# Side-chain substitutions in a nanobody against PqqD

The target is pyrroloquinoline quinone biosynthesis protein PqqD from Alphaproteobacteria, and the binder is a nanobody (VHH) of 120 residues. Every structure and outcome here reflects a computed view of the interface, not a laboratory measurement.

Target sequence: MIGATSQPRLARGVRLQADRVRGGFNLLAPEHVLRVNASSVAILDLCDGQRSLDQIVDQLATNYAIDRDRIERDARALLDDLVARRMVEA

Starting design: QLQLVESGGGLVQAGGSLRLSCTASGFPLLMGWFRQGPGKEREFVASILIMWDRTYYADSVKGRFTISRDNAKNTLYLQMNSLKSEDTAVYYCAASRFSGGKLVGDFDYWGKGTRVTVSS

Modelled complex:
């Protein structure tokens, strides 16, 4: 499970890409494509391997004036799932 | 909860211009415009990723439409220029906020739509 001090990043060969045909975003991996929502993109853009989860959540809460606990819950859920899929490393 | 209210639709001649507005309650991550023409599936028009001020356009509207946002008024705009009959559709404002750990689903909130009719 990812924790507050974890420093997540996209795994090697994994990239975010906008889909200008359908209006969404894709997370591209060597063997498959995963469609991701805007919340996922906002979180993953901050996953640089140097920011802690706590710092990522703080940045998003500041920018969107949204309940920090809600952002943290969503970020943990996303990142735990992507770690399980080996698309994020922490 | 995010609520979205569109306005600005109407009848316009081909070659003309129209500006759509969408007022949101709250602070979304992503806002966009979609449209559904007669007998067609709903299609992407444009979006803006608020925090990074990044815009995306469907190829069919790039260069003619401009998406923008007034953060102070929490209002999304779509400036539509050089309108064509193919642009006739109901235009929907859409938005996304943080919700659950769900990966799929690009936009969680939708307005009721505003009709744009482009006469030849």
């Amino acid at each position: 499970m990812i924790g507050a001090t974890s420093q997540p990043r996209l795994a090697r060969g994994v990239r975010l890409q906008a889909d200008r045909v359908r209006g969404g975003f894709n997370l591209l991996a060597p063997e498959h494509v995963l469609r991701v929502n805007a919340s996922s993109v906002a979180i993953l853009d901050l996953c640089d391997g140097q920011r802690s989860l706590d710092q990522i959540v703080d940045q998003l809460a500041t920018n969107y004036a949204i309940d920090r606990d809600r952002i943290e819950r969503d970020a943990r859920a996303l990142l735990d799932d992507l770690v399980a899929r080996r698309m994020v490393e922490a | 909860q995010l609520q979205l209210v569109e306005s600005g639709g109407g009848l316009v001649q081909a070659g003309g211009s129209l500006r759509l507005s969408c007022t949101a309650s709250g602070f979304p991550l992503l806002m966009g415009w979609f449209r559904q023409g007669p007998g067609k599936e709903r299609e992407f028009v444009a979006s803006i990723l608020i925090m990074w001020d990044r815009t995306y356009y469907a190829d069919s509207v790039k260069g003619r439409f401009t998406i923008s946002r007034d953060n102070a008024k929490n209002t999304l705009y779509l400036q539509m220029n050089s309108l064509k009959s193919e642009d006739t559709a109901v235009y929907y404002c859409a938005a996304s906020r943080f919700s659950g750990g769900k990966l799929v689903g690009d936009f969680d909130y939708w307005g009721k739509g505003t009709r744009v009719t482009v006469s030849s």

Residues are numbered sequentially along each chain, without an antibody numbering scheme. In the nanobody's first binding loop, CDR1, L29 and L30 lie against target F25, A38, S39 and Y64. In CDR2, L49, W52 and R54 line the target helix carrying V41, A42, D45 and L46, while binder M51 reaches target N63 and Y64. In CDR3, F98 and L103 meet separate, largely nonpolar patches, and D106 pairs with target R35. F44 in the nanobody framework rests on target R20, R22 and G23.

Each candidate is made from and compared with the template, the best design so far. The starting design is the first template.

## 1. Y56Q

Binder Y56, just past CDR2, rests against target A18 and F25. Y56Q yields a binder predicted to grip the target about as firmly as the template, which stays unchanged.

The glutamine keeps the contact with target A18 but loses F25, which binder R54 now touches. Binder I50 also gains a backbone hydrogen bond to target Y64, while binder K62 comes near the like charge of target R20. These shifts may roughly cancel.

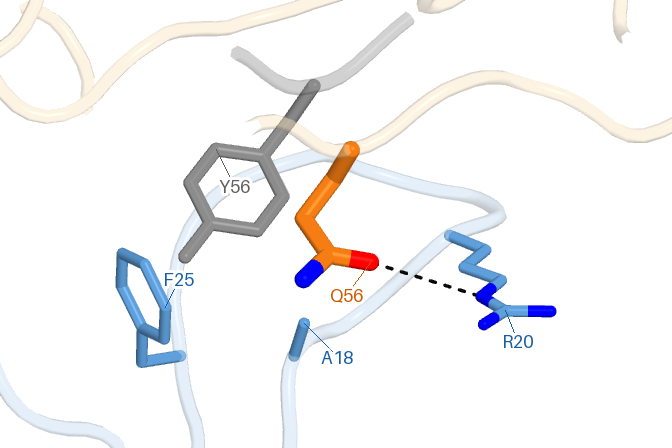
Y56Q, with the old side chain in gray, the new one in orange, and target A18, R20 and F25 in blue. These views use one predicted model apiece and draw its polar contacts as dashes; the description keeps to bonds found in a majority of the models.

## 2. D106N

Binder D106 in CDR3 forms a salt bridge with target R35. With D106N, the modelled complex holds together much as before, and the substitution is not carried forward.

Asparagine is similar in shape but uncharged, and it only grazes target R35. The salt bridge seems to contribute little, as is common for ion pairs that must compete with water.

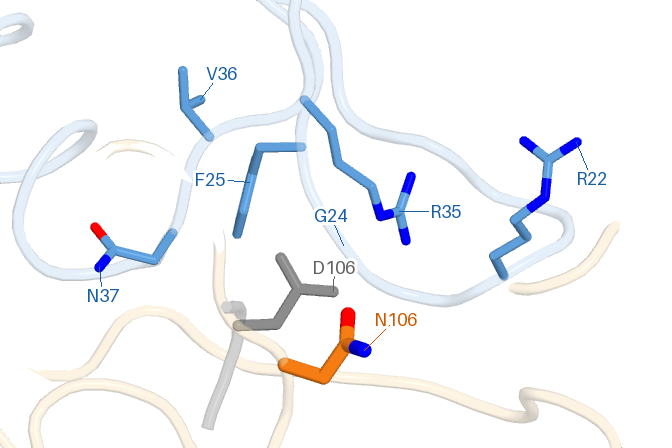
D106N beside target R35, V36 and N37.

## 3. R54I

Binder R54 in CDR2 pairs its positive charge with target D45. The predicted effect of R54I is weaker binding, so the template keeps arginine.

The candidate cannot be placed reliably, leaving its contacts unknown. Isoleucine cannot form a salt bridge, so the loss of a charged partner for target D45 is a plausible cause.

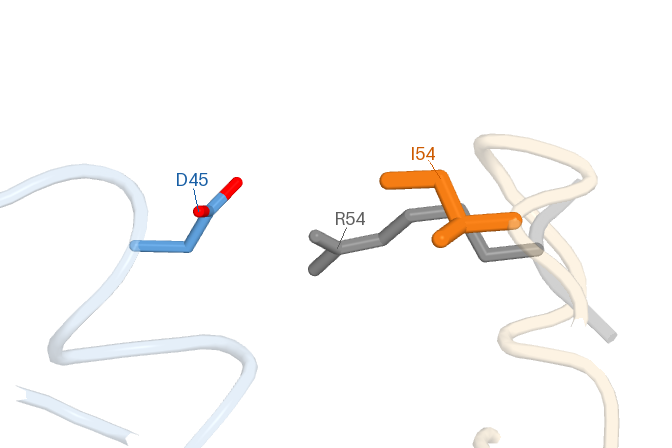
R54I shown with target D45.

## 4. L103G

Binder L103 in CDR3 lies against target L34 and L78, and its backbone hydrogen-bonds to that of target N37. Relative to the template, L103G is predicted to bind far worse and is set aside.

No dependable binding geometry emerges. Glycine removes the whole nonpolar side chain and makes the backbone more flexible, so it may cost both packing and loop order.

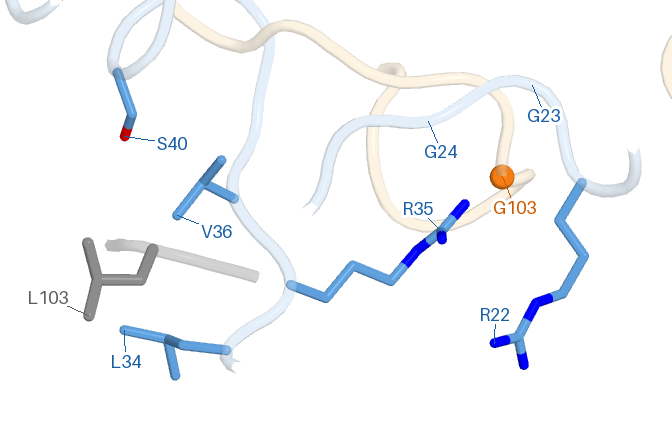
L103G overlaid on the template's pose, near target L34, R35, V36 and S40.

## 5. F98Q

Binder F98 in CDR3 sets its ring among target S39, I43, I66 and I71. Introduced into the template, F98Q produces a large loss in predicted binding and is not kept.

How this candidate would sit is uncertain. A polar amide is presumably a poor replacement for an aromatic ring in a patch lined with isoleucines.

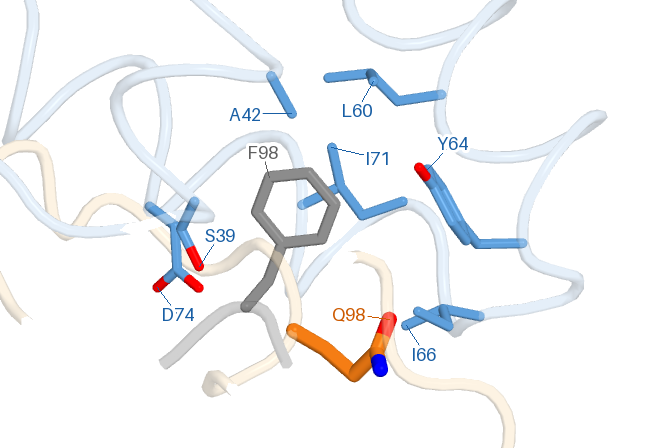
F98Q overlaid on the template's pose, among target S39, L60, I66, I71 and D74.

## 6. G105T

Binder G105 in CDR3 makes only glancing contact with target N37. For predicted binding, G105T is essentially inconsequential, and the template stands.

Threonine likewise just brushes target N37. Elsewhere, binder L103 loses its backbone hydrogen bond with that residue, and binder K62 approaches the like-charged target R20. The position appears to have room for a side chain without profiting from this one.

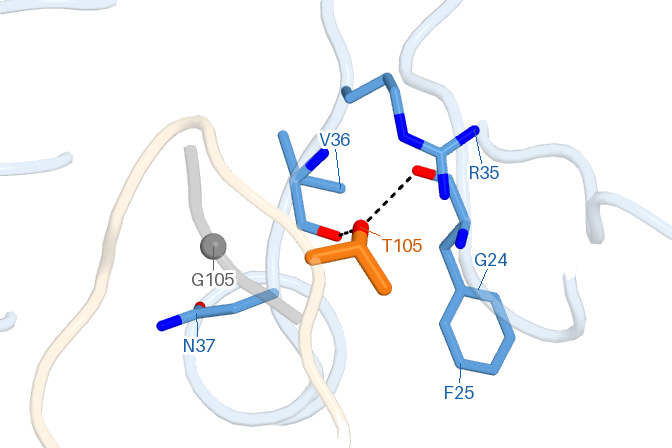
G105T alongside target R35, V36 and N37.

## 7. F98T

Threonine replaces binder F98, whose ring contacts target S39, I43, I66 and I71. F98T yields a binder expected to grip the target far less firmly than the template, so phenylalanine stays.

The prediction settles on no trustworthy arrangement. Threonine is short and partly polar, and probably cannot span the surface that the ring covers.

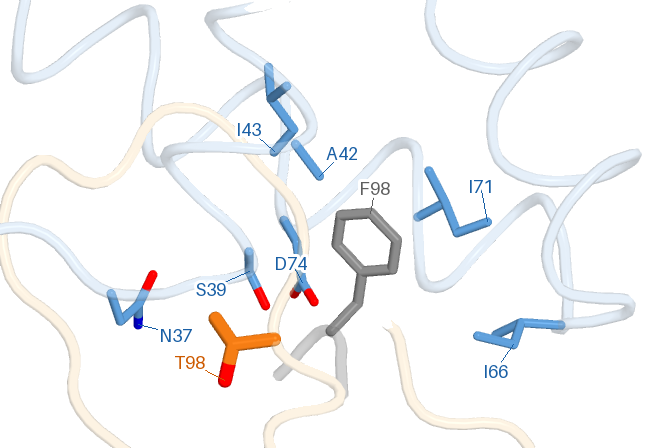
F98T overlaid on the template's pose, with target S39, I43, I66 and I71.

## 8. M51V

Binder M51 in CDR2 leans on target N63 and Y64. Owing to M51V, the modelled complex strengthens greatly, and this candidate becomes the template.

Valine itself touches only target N63, and the gains appear at other positions. Binder F27 makes a backbone hydrogen bond to target Y64, while binder W52 hydrogen-bonds to the backbone of target A42 and reaches target Q59. The shorter, branched side chain may let the neighboring loops seat more closely than methionine allows.

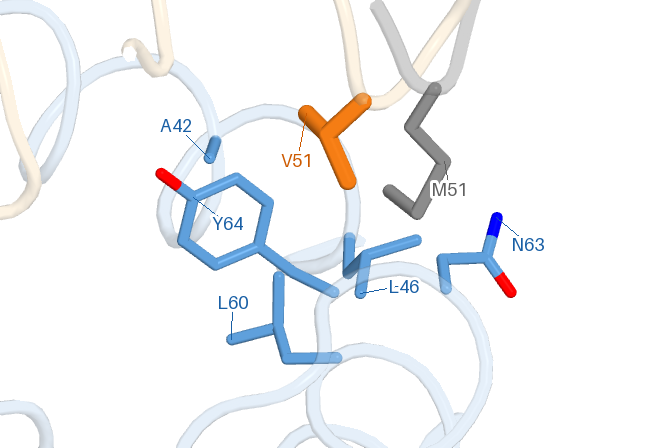
M51V near target A42, L46, L60, N63 and Y64.

## 9. L49S

In the new template, binder L49 in CDR2 only skims target A38, V41 and D45. The expected effect of L49S is much weaker binding, and leucine is retained.

The candidate has no reliable placement, and leucine's light contacts do not explain so large a loss. It may help shape CDR2 or shield the target helix from water, which a small polar serine would do poorly.

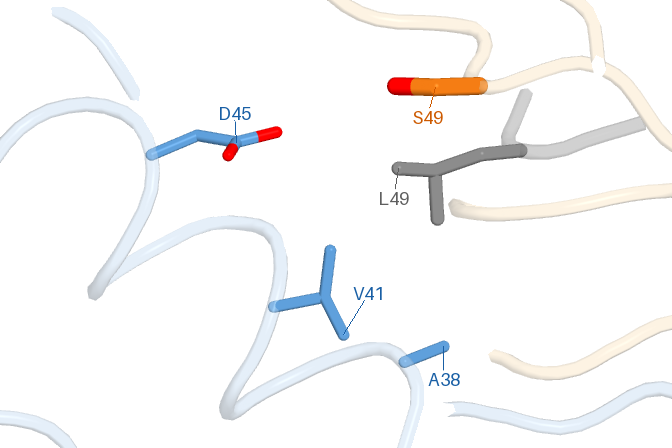
L49S facing target A38, V41 and D45.

## 10. G105E

Binder G105 now shares a backbone-to-backbone hydrogen bond with target R35. Relative to the template, G105E is predicted to bind about the same and is not adopted.

The glutamate lies along target R35 and forms a salt bridge with it. Binder D106 gives up its own bridge to that arginine and instead contacts target N37 and A38. One acidic partner apparently replaces another, with little net effect.

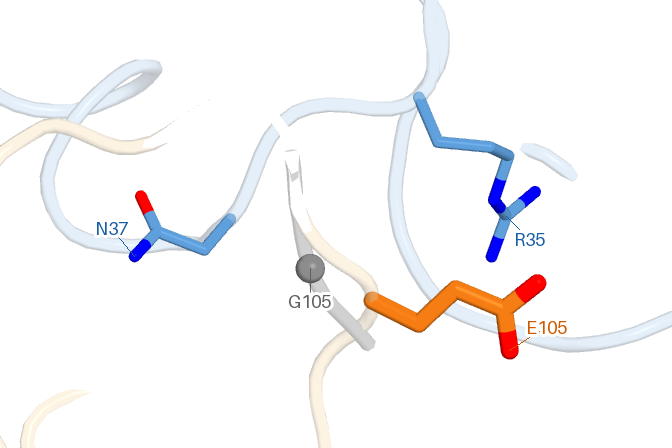
G105E next to target R35 and N37.

## 11. F98T

This substitution returns on the template carrying V51. Here binder F98 touches target S39, I66, I71 and D74 and has a backbone hydrogen bond to target R70. Introduced into this template, F98T produces a large loss in computed binding and is dropped.

Threonine retains only a marginal contact with target I66. Binder V51 picks up target Y64 and binder L103 bonds to the backbone of target V36, but binder F27 and W52 lose their hydrogen bonds to target Y64 and A42, respectively. Removing the ring seems both to vacate its patch and to disturb the other loops.

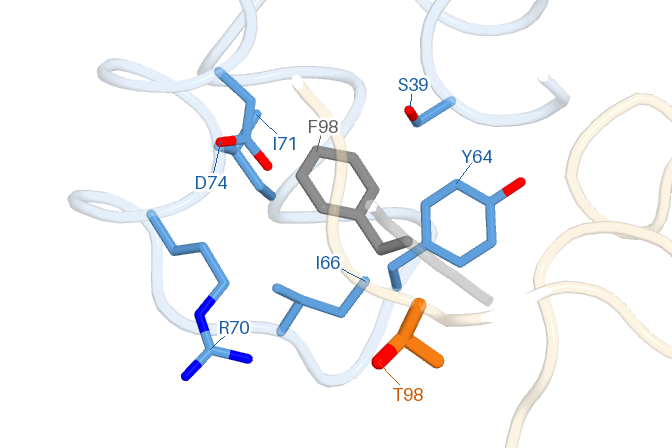
F98T amid target S39, I66, R70, I71 and D74.

## 12. R54K

Binder R54 lies against target D45 and forms a salt bridge with it. For predicted binding, R54K is beneficial, and the template now carries M51V/R54K.

Lysine preserves the salt bridge. Together with the loss seen for isoleucine, this suggests that a positive charge matters here. The contacts do not explain why lysine does better than arginine.

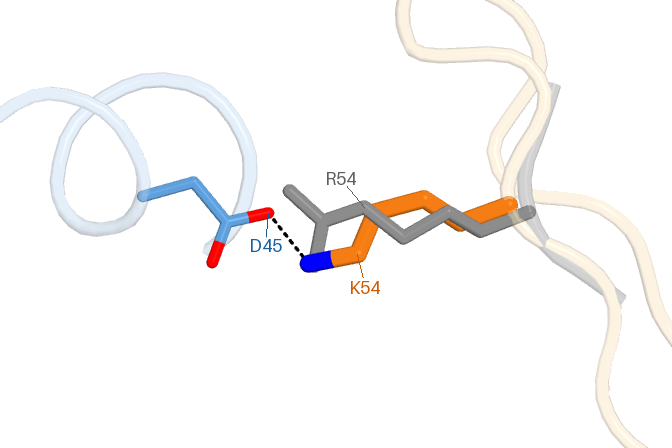
R54K opposite target D45.

## 13. L103G

In the current template, binder L103 contacts target V36, L78 and L82, with backbone hydrogen bonds to target N37 and S40. L103G yields a binder predicted to grip the target far less firmly, so leucine remains.

Glycine scarcely reaches target N37. Although binder F98 gains contact with target I43, binder F27 loses its bond to target Y64 and binder W52 loses its hold on target A42. With large losses on both templates, the leucine looks like an anchor that helps position the wider interface.

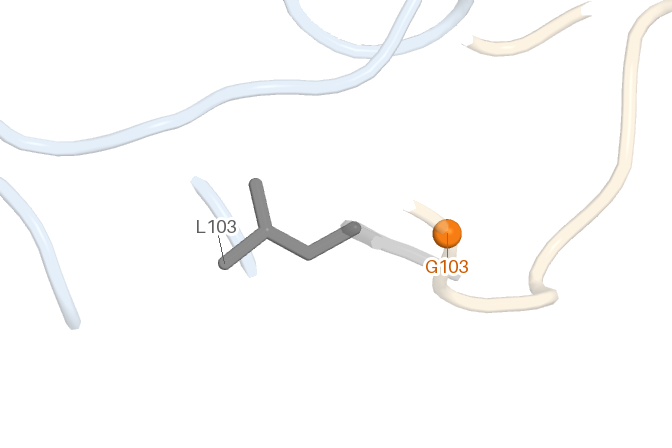
L103G, with the template laid onto the candidate's pose.

## 14. W52L

Binder W52 in CDR2 spans two target helices, touching A42, D45 and L46 on one and Q59, L60 and N63 on the other. It also hydrogen-bonds to the backbone of target A42. Owing to W52L, the modelled complex weakens, and the template keeps tryptophan.

Leucine contacts only target D45. It lacks both the breadth of the indole ring and its hydrogen-bond donor, so nonpolar character alone appears insufficient.

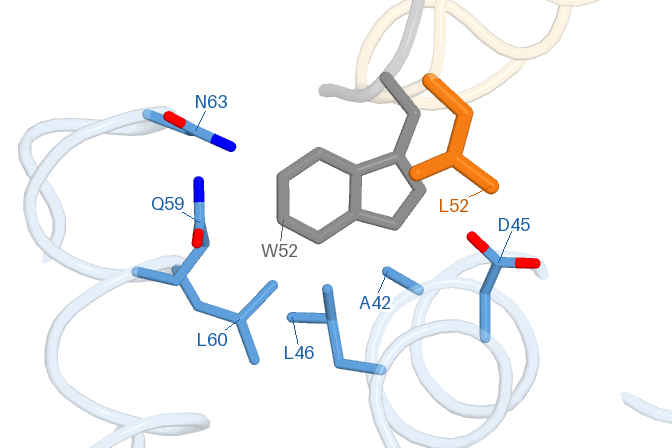
W52L with target A42, D45, L46, Q59, L60 and N63.

## 15. F98W

Binder F98 sits against target S39, I66, I71 and D74. The predicted effect of F98W is stronger binding, and the template becomes M51V/R54K/F98W.

Tryptophan keeps those contacts, extends to target I43 and L60, and hydrogen-bonds to target D74. Next door, binder S99 trades its hydrogen bond with target N37 for simple packing. The larger ring probably fills the patch more completely while offering its NH to the aspartate. A need for aromatic bulk would also account for the losses with glutamine and threonine.

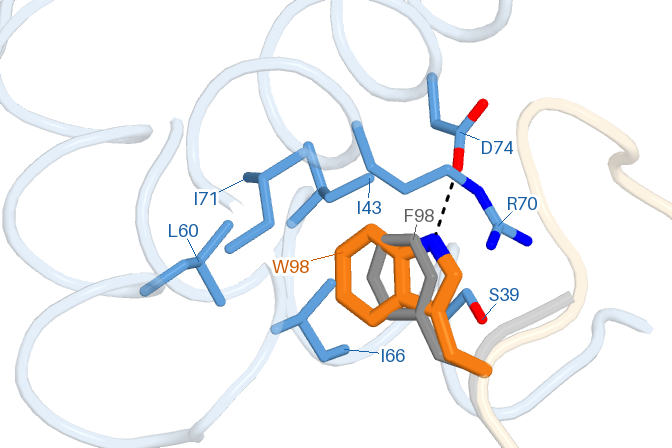
F98W among target S39, I43, L60, I66, I71 and D74.

## 16. L30Y

Binder L30 in CDR1 rests on target F25 and A38. Relative to the template, L30Y is expected to bind about equally well and is not carried forward.

Tyrosine keeps both contacts and also reaches target G24, hydrogen-bonding to its backbone. The new bond may only repay the cost of taking the hydroxyl out of water.

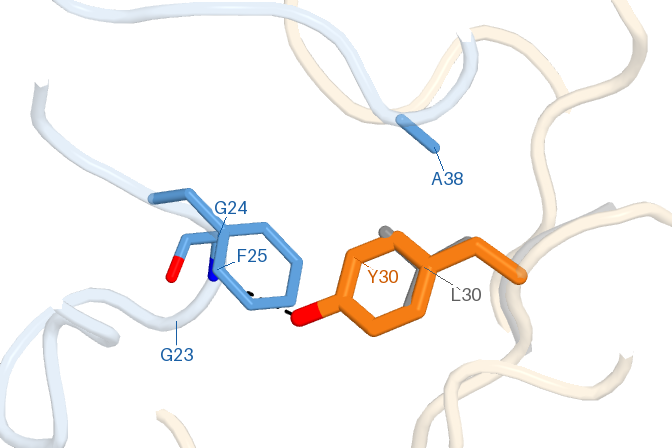
L30Y beside target G23, G24, F25 and A38.

## 17. S96A

Binder S96, early in CDR3, has only slight contact with target A38. For computed binding, S96A makes little difference, and the template is unchanged.

Alanine is just as peripheral, but the loop's contacts shift around target N37. Binder S99, G100 and K102 gain hydrogen bonds to it, while binder L103 loses its own, along with its contact with target V36. These exchanges seem to balance.

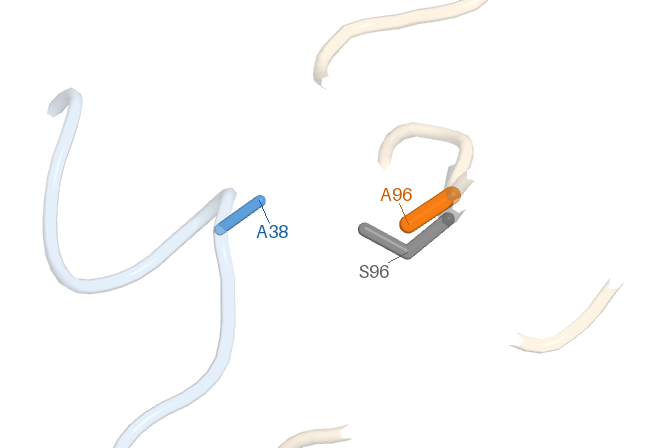
S96A near target A38.

## The final design

The best design overall is M51V/R54K/F98W, which is predicted to bind far better than the start and has a confidently modelled interface.

Final sequence: QLQLVESGGGLVQAGGSLRLSCTASGFPLLMGWFRQGPGKEREFVASILIVWDKTYYADSVKGRFTISRDNAKNTLYLQMNSLKSEDTAVYYCAASRWSGGKLVGDFDYWGKGTRVTVSS

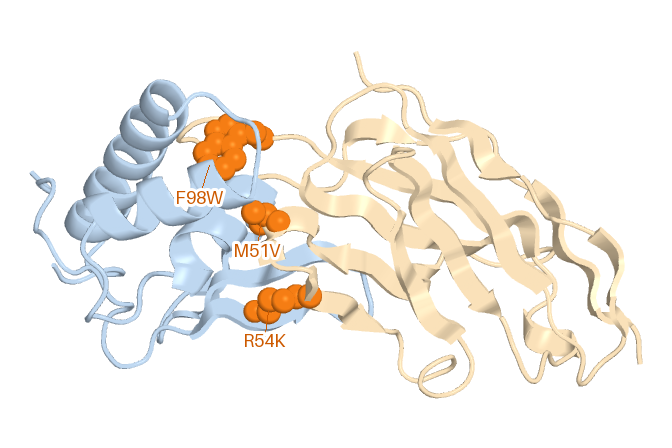
The whole final complex, with the target in pale blue, the binder in pale orange, and the side chains changed by M51V/R54K/F98W as orange spheres.

## What PqqD wants from a binder

The predictions favor large hydrophobic anchors at binder positions 52, 98 and 103. Tryptophan suits the first two, where it combines broad packing with a hydrogen bond: binder W52 to the backbone of target A42, and binder W98 to target D74 beside the isoleucine patch. Leucine suits binder position 103, covering target V36, L78 and L82 while its backbone pairs with target N37.

In CDR2, the predictions also favor leucine at 49 despite its light contacts, a compact valine over methionine at 51, and a positive charge at 54, preferably lysine, facing target D45. Binder positions 30, 56, 96, 105 and 106 tolerate the substitutions tried, and adding or exchanging polar contacts there brings no clear predicted gain.

The binder changes to avoid, by these predictions, are small or polar replacements for the ring at 98, glycine at 103, serine at 49, a smaller aliphatic side chain at 52, and loss of the charge at 54.